# Side chain by side chain: a minibinder for a PadR regulator

The surface this binder covers is mostly helical, with stretches of loop in between, and it mixes aliphatic and aromatic side chains with charged ones. It belongs to a PadR family transcriptional regulator from Methanobacterium.

Target sequence: MSRSGIKQENLKDIHDKIEEIKGLNSLKMWILHVLEHGPKNGVEIMDAVGEHHNAFYNHINENILPPGHGNKQENVKWEFKKPLPGSVYPMLKKMVNENLIIKQHDGRYNITEGGLEIVYKIFGFPKDTNDESNREKAVKYALSEISVCILYLEDVQKEQLVYHKDLIVSLVERLKKIQDLIES

The binder is a 66-residue miniprotein with four helices.

Starting binder: MVRIALKMLTLFSQEFEPELRERIKKLTLKERENAAMYFFDFYMSSGGNPSVEEFEEAVEDFLNRL

Predicted complex (target, then binder):
């Protein structure tokens, strides 16, 4: 706890979100990401994960790391690894057992509501729905997103924040109005 | 991807050692985006559940290359 710099129990939601992300295997996260837009079979999943990872890795090496620090494979300390059938299929089986995905009769896997909820918890895209239980979750997700955005802004240099003073003041006033409404 | 990478670095940096967190706070916005992308590439390439110390090492590696 002290190592993280988190001081107050009212930041417990931030700590819980970090622990949830730390518990999520990176391959599981890739699989959920590629299935977000529709069902895929195991081969299609491996290809999609490989393509996304490869494009991301190349972008890092070509655009973010300084050129000329050795060959491109040595610009980062870790090696790009393609997902292999020996790791992907056991993970797919595990994720089916966890009800994060389902295997359809045609052999394709599709993301479930449970899997989408993990995506939303991690990436912070609250879904506005008419279902009352989903509305309560959407409020919680929205507040979590605000908290993460505030953490980001707290770490931004003051020189970058001063350009946005009027907007910041406006947001503070709007949050105060919400607080006043619930206390009246 | 940059938005997600920034969120993950912001979240994980709350648990980093204070000295490393202060180095991150001193970055320009562009440098912070690049650090976040480097950090996120480490996480997505790891194949496992990296420790906070492993995440710190990845960010520190980037900062030492600036």
């Amino acid at each position: 706890m002290s190592r993280s710099g988190i001081k107050q129990e009212n930041l417990k939601d931030i700590h819980d979100k970090i622990e949830e992300i730390k518990g999520l295997n990176s391959l599981k996260m890739w699989i959920l990401h590629v299935l977000e837009h529709g069902p895929k079979n195991g081969v299609e999943i491996m290809d999609a994960v490989g393509e996304h990872h490869n494009a991301f890795y190349n972008h890092i090496n070509e655009n973010i790391l300084p050129p000329g620090h050795g060959n491109k494979q040595e610009n980062v300390k870790w090696e790009f690894k393609k997902p292999l059938p020996g790791s992907v299929y056991p993970m797919l089986k595990k994720m089916v057992n966890e009800n994060l995905i389902i295997k359809q009769h045609d052999g394709r896997y599709n993301i479930t509501e449970g899997g989408l909820e993990i995506v939303y918890k991690i990436f912070g895209f609250p879904k506005d729905t008419n279902d009352e239980s989903n509305r309560e979750k959407a409020v919680k997700y929205a507040l979590s997103e605000i908290s993460v955005c505030i953490l980001y802004l707290e770490d931004v240099q003051k020189e970058q924040l001063v350009y946005h003073k009027d907007l910041i003041v406006s947001l503070v006033e709007r949050l105060k109005k919400i607080q006043d409404l619930i206390e009246s | 991807m940059v938005r997600i990478a920034l969120k993950m670095l912001t979240l994980f940096s709350q648990e980093f050692e204070p000295e490393l967190r202060e180095r991150i706070k001193k970055l320009t916005l562009k440098e912070r985006e690049n650090a976040a992308m480097y950090f996120f590439d480490f996480y997505m390439s790891s194949g496992g559940n990296p420790s906070v110390e492993e995440f710190e090492e990845a960010v520190e590696d980037f900062l030492n290359r600036l």

Each step makes one substitution in the baseline, meaning the best design so far, and compares the two. Every structure and outcome here comes from computational prediction of the interface, and none has been measured.

## Step 1: R32Q

The R32Q variant is predicted to be a weaker binder than the baseline. In helix 3, the binder's R32 lies against target Y152, hydrogen bonds to its backbone and forms a salt bridge with D155. Glutamine is shorter and uncharged, so it cannot keep that salt bridge. The variant cannot be placed reliably on the target, which leaves the cause uncertain. R32 stays.

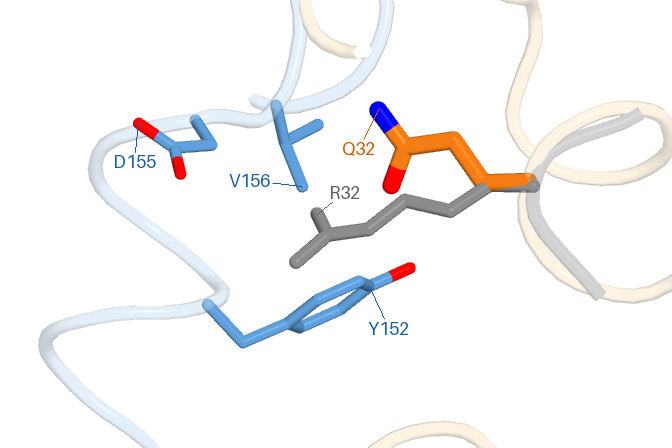
R32Q near target Y152, D155 and V156, with the old side chain in gray, the new one in orange and target residues in blue. In every panel, a dashed line is a polar contact in that particular model; a bond that most other predictions lack is treated as absent in the text.

## Step 2: L29Y

On this prediction, L29Y would weaken binding. The binder's L29, also in helix 3, rests against target V156 and Q160. A bulkier ring with a polar tip may fit poorly there, but this is a guess, since the model again finds no dependable binding arrangement. The leucine is kept.

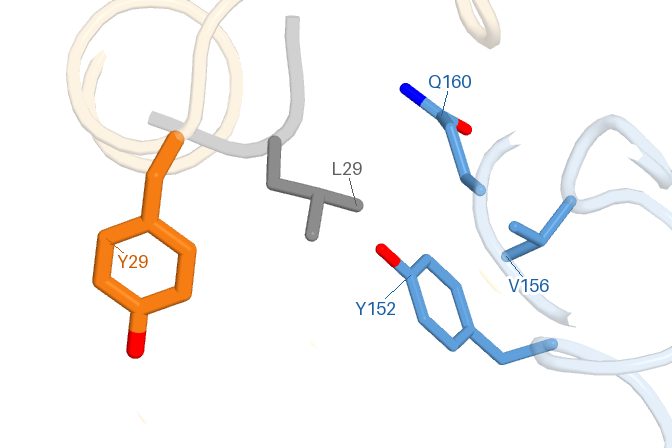
L29Y with target Y152, V156 and Q160.

## Step 3: G47F

Consider G47F, which improves predicted binding by a wide margin. In the loop after helix 3, the binder's glycine offers only backbone hydrogen bonds to target N25 and S26. Phenylalanine keeps the bond to S26 and adds contact with L27, W30 and P83, a nonpolar patch well suited to an aromatic ring.

Elsewhere, binder L11 reaches target I14, while binder D41 loses its hydrogen bond to W78. The newly covered patch probably outweighs such losses. G47F enters the baseline.

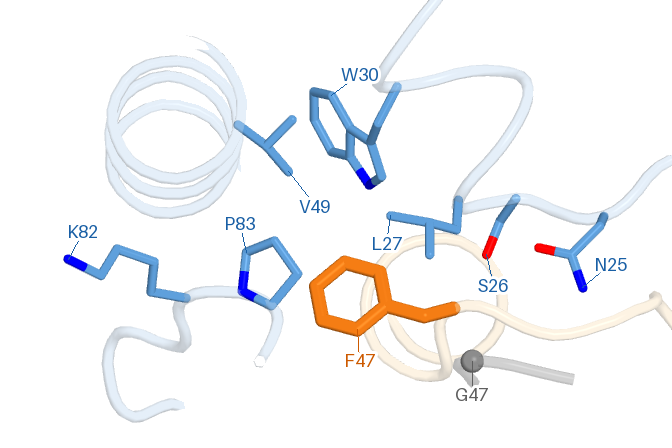
G47F among target residues including S26, L27, W30 and P83.

## Step 4: R3A

Introduced into the binder, R3A leaves predicted affinity about the same. R3, in helix 1, only grazes target F123, and alanine makes no consistent contact. There seems to be little to lose here, and the baseline is unchanged.

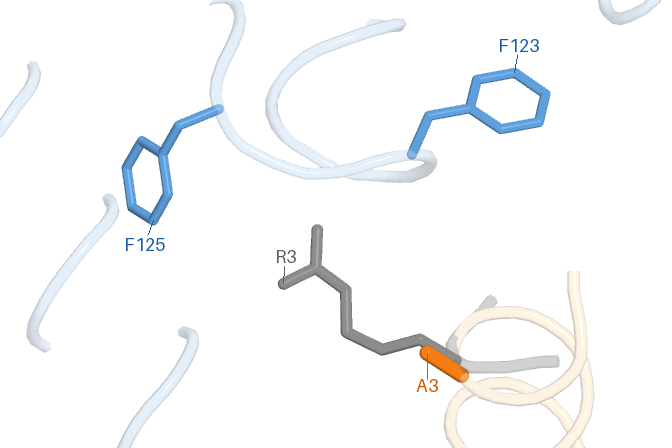
R3A beside target F123 and F125.

## Step 5: F47A

In terms of predicted binding, F47A is a long way backward from the baseline. Without the ring, the binder's loop loses target L27, W30 and P83, along with the backbone bond to S26, and alanine merely brushes N25. Several contacts from the starting design return, including binder D41's bond to W78, but they apparently cannot compensate. F47 stays.

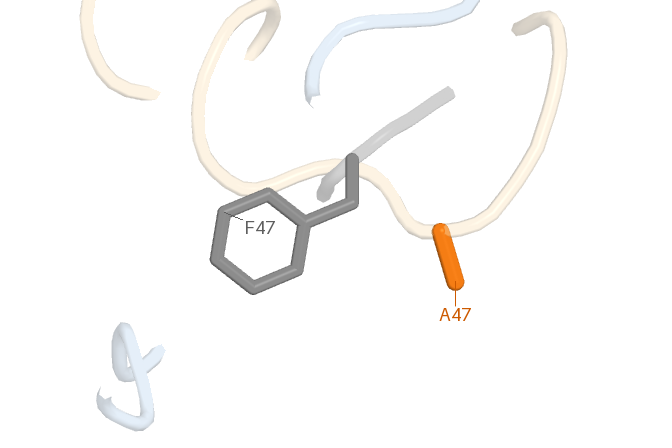
F47A with the old binder laid onto the new pose, where no target residue is close enough to be drawn.

## Step 6: M1I

The M1I variant is expected to bind more weakly than the baseline. The binder's N-terminal methionine touches target W30 and F56, whereas isoleucine reaches only F56. A long, flexible side chain may span these rings better than a short, branched one. Other contacts shift too, so the loss of W30 may be only part of the explanation. M1 is retained.

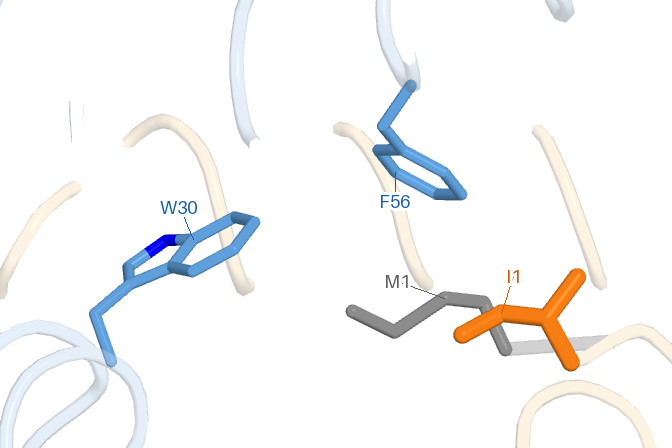
M1I next to target W30 and F56.

## Step 7: Y38F

The prediction is that Y38F would make binding weaker. In helix 3, the binder's Y38 lies against target L65 and W78, and phenylalanine keeps only W78. The tyrosine shows no hydrogen bond to the target, so its hydroxyl may matter for reach or for positioning the ring. The baseline keeps Y38.

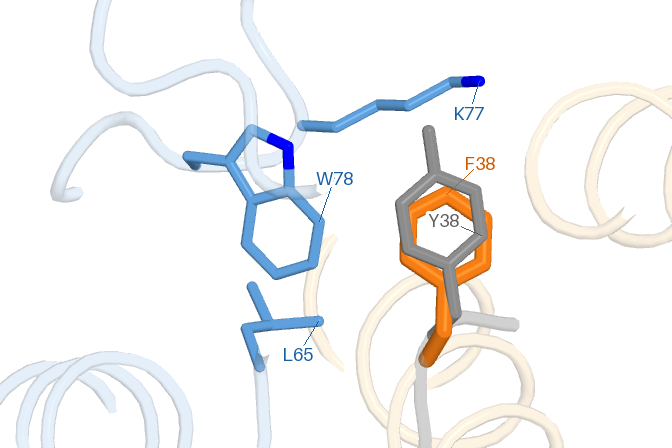
Y38F with target L65, K77 and W78.

## Step 8: D41F

Take D41F, which tends to improve binding in the model. In the baseline, this helix 3 aspartate touches only target I60. Phenylalanine keeps that contact and adds H53, F56 and Y57. A carboxylate is costly to bury without a polar partner, while a phenyl ring is at home among aromatic and aliphatic neighbors, which likely explains the gain.

Nearby, binder S45 and S46 gain hydrogen bonds to target K81 and S26, though binder M37 loses I60. D41F is carried forward.

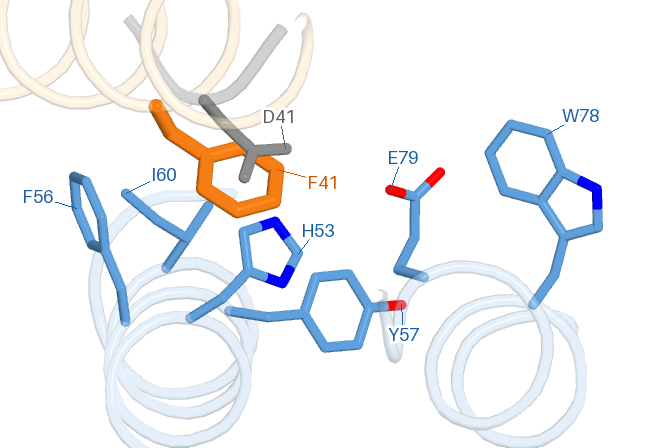
D41F among target residues including H53, F56, Y57 and I60.

## Step 9: K26S

With K26S in the binder, computed affinity is essentially conserved. This helix 2 residue hydrogen bonds to target Q157 through its backbone, which serine can do just as lysine does. The baseline keeps K26.

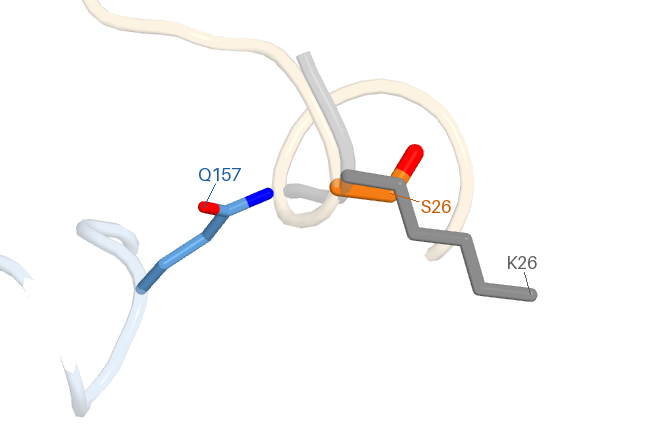
K26S beside target Q157.

## Step 10: F12M

For predicted binding, F12M is an improvement over the baseline. The binder's F12, in helix 1, contacts target I18, I21 and K22. Methionine gives up I18, but its neighbors make new contacts: binder L11 with target I21, and binder Q14 with I18. Farther away, binder R65 forms a salt bridge with target E74.

The slimmer, flexible side chain may let the helix settle more closely, although its own contacts do not explain the gain. F12M joins the baseline.

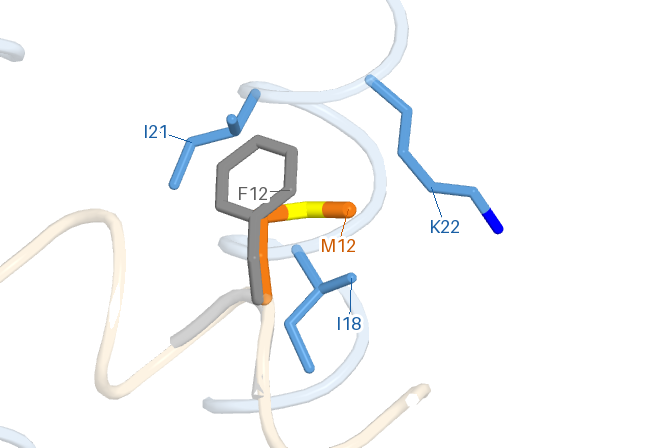
F12M against target I18, I21 and K22.

## Step 11: K26S

The K26S variant, now made with M12 in place, is predicted to bind about as well as the baseline. The backbone bond to target Q157 again survives, suggesting that the lysine side chain contributes little. The substitution is not adopted.

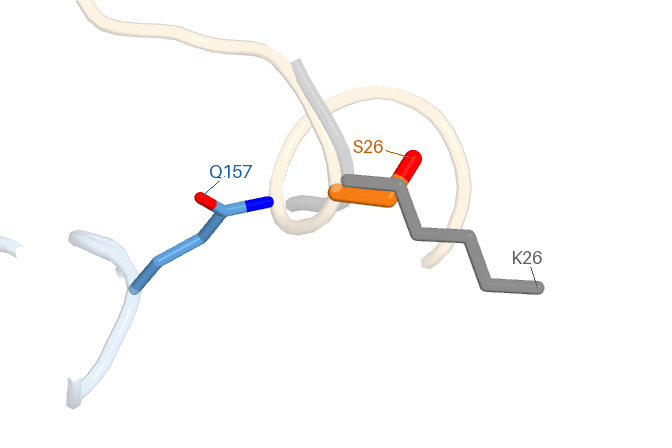
K26S and target Q157 in the binder carrying M12.

## Step 12: R3F

By this prediction, R3F would make little difference to binding. In the current baseline, the binder's R3 forms a salt bridge with target E145, while phenylalanine finds no lasting partner. Together with the alanine result, this suggests a peripheral position whose salt bridge is worth little, perhaps because water competes for both charges. R3 remains.

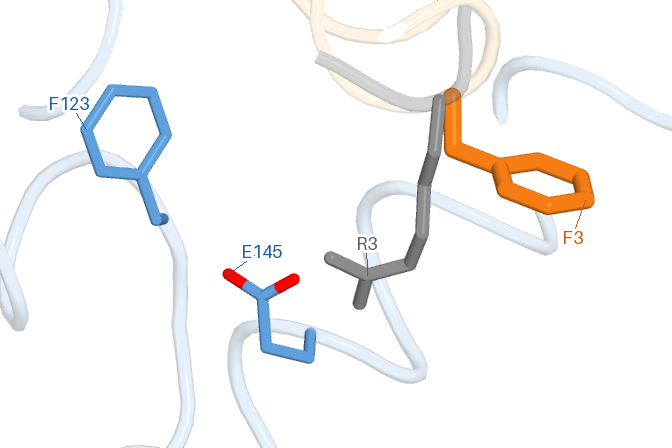
R3F near target F123 and E145.

## Step 13: F47V

Now consider F47V, which sharply worsens predicted binding. In this baseline, the binder's F47 contacts target L27, W30, V49, K81, K82 and P83, and its backbone bonds to S26. Valine loses all of these and only skims N25. The backbone bonds from binder S45 to target K81 and from binder G48 to S26 also disappear.

Valine is nonpolar but, like alanine, is apparently too short to reach into the site. F47 is kept.

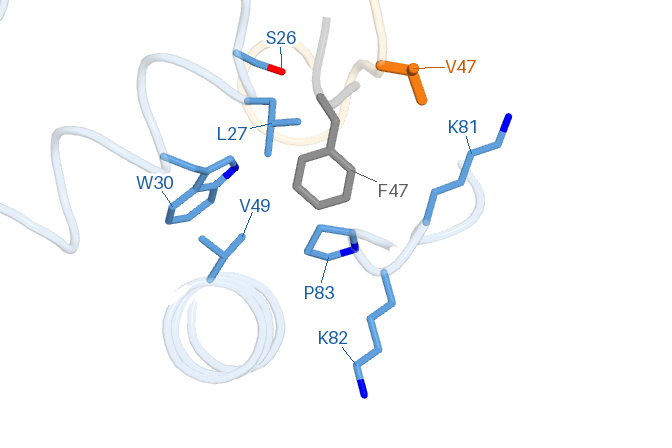
F47V with target residues including S26, L27, W30, V49 and P83.

## Step 14: K7Y

Placed in helix 1, K7Y gives a modelled affinity that is about unchanged. The binder's lysine forms a salt bridge with target E145 but also sits near the positive charge of target K17. Tyrosine removes both attraction and repulsion and lies against E145 and V148. These effects may roughly cancel, and K7 stays.

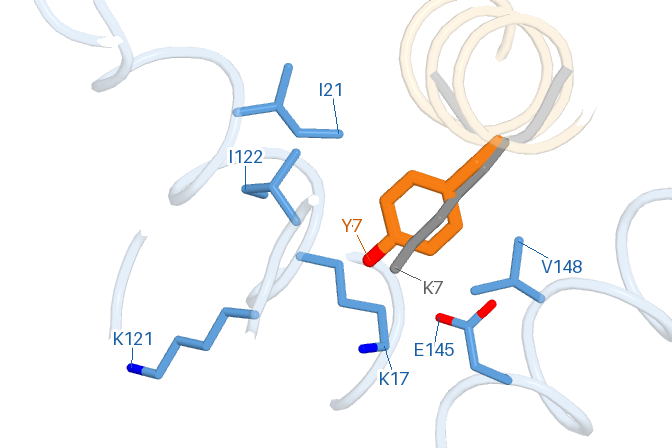
K7Y among target residues including K17, E145 and V148.

## Step 15: Q14R

In terms of predicted binding, Q14R is neither a gain nor a loss. Both side chains extend from the binder's helix 1 to rest against target I18 and L151, probably using their nonpolar stems. The added charge finds no salt bridge, and the baseline keeps Q14.

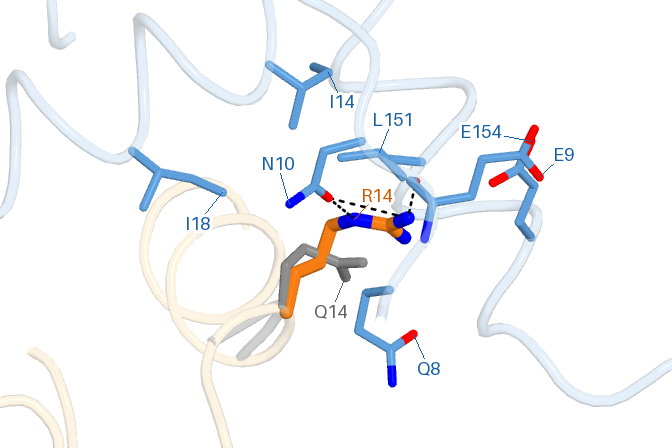
Q14R with target residues including I18, L151 and E154.

## The best design

The best design carries G47F, D41F and F12M. It is predicted to bind far better than the starting binder, and its interface is modelled with confidence.

Final binder: MVRIALKMLTLMSQEFEPELRERIKKLTLKERENAAMYFFFFYMSSFGNPSVEEFEEAVEDFLNRL

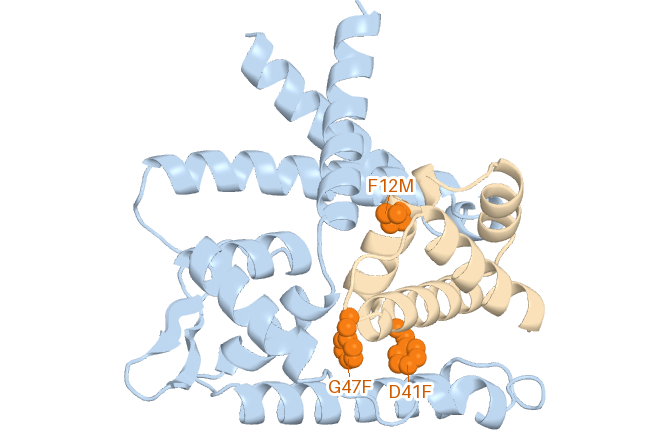
The final complex, with the target in pale blue, the binder in pale orange and the side chains that differ from the start as orange spheres.

## What this target wants from a binder

Above all, the predictions favor a large nonpolar side chain at binder position 47, reaching the target patch around L27, W30, V49 and P83. Phenylalanine does far better there than glycine, alanine or valine. They also favor phenylalanine over aspartate at position 41, facing target H53, F56, Y57 and I60.

Size alone is not the rule. At binder position 12, against target I21 and K22, flexible methionine is preferred to phenylalanine. The predictions also favor keeping binder M1 near target F56, Y38 against L65, L29 against V156 and Q160, and R32 beside Y152 and D155, though the structural reasons for L29 and R32 are less certain.

Binder positions 3, 7, 14 and 26 tolerate the substitutions tried, with no predicted benefit. The changes to avoid are shrinking position 47, returning to aspartate at 41 or phenylalanine at 12, and making M1I, L29Y, R32Q or Y38F, even where the swap looks conservative.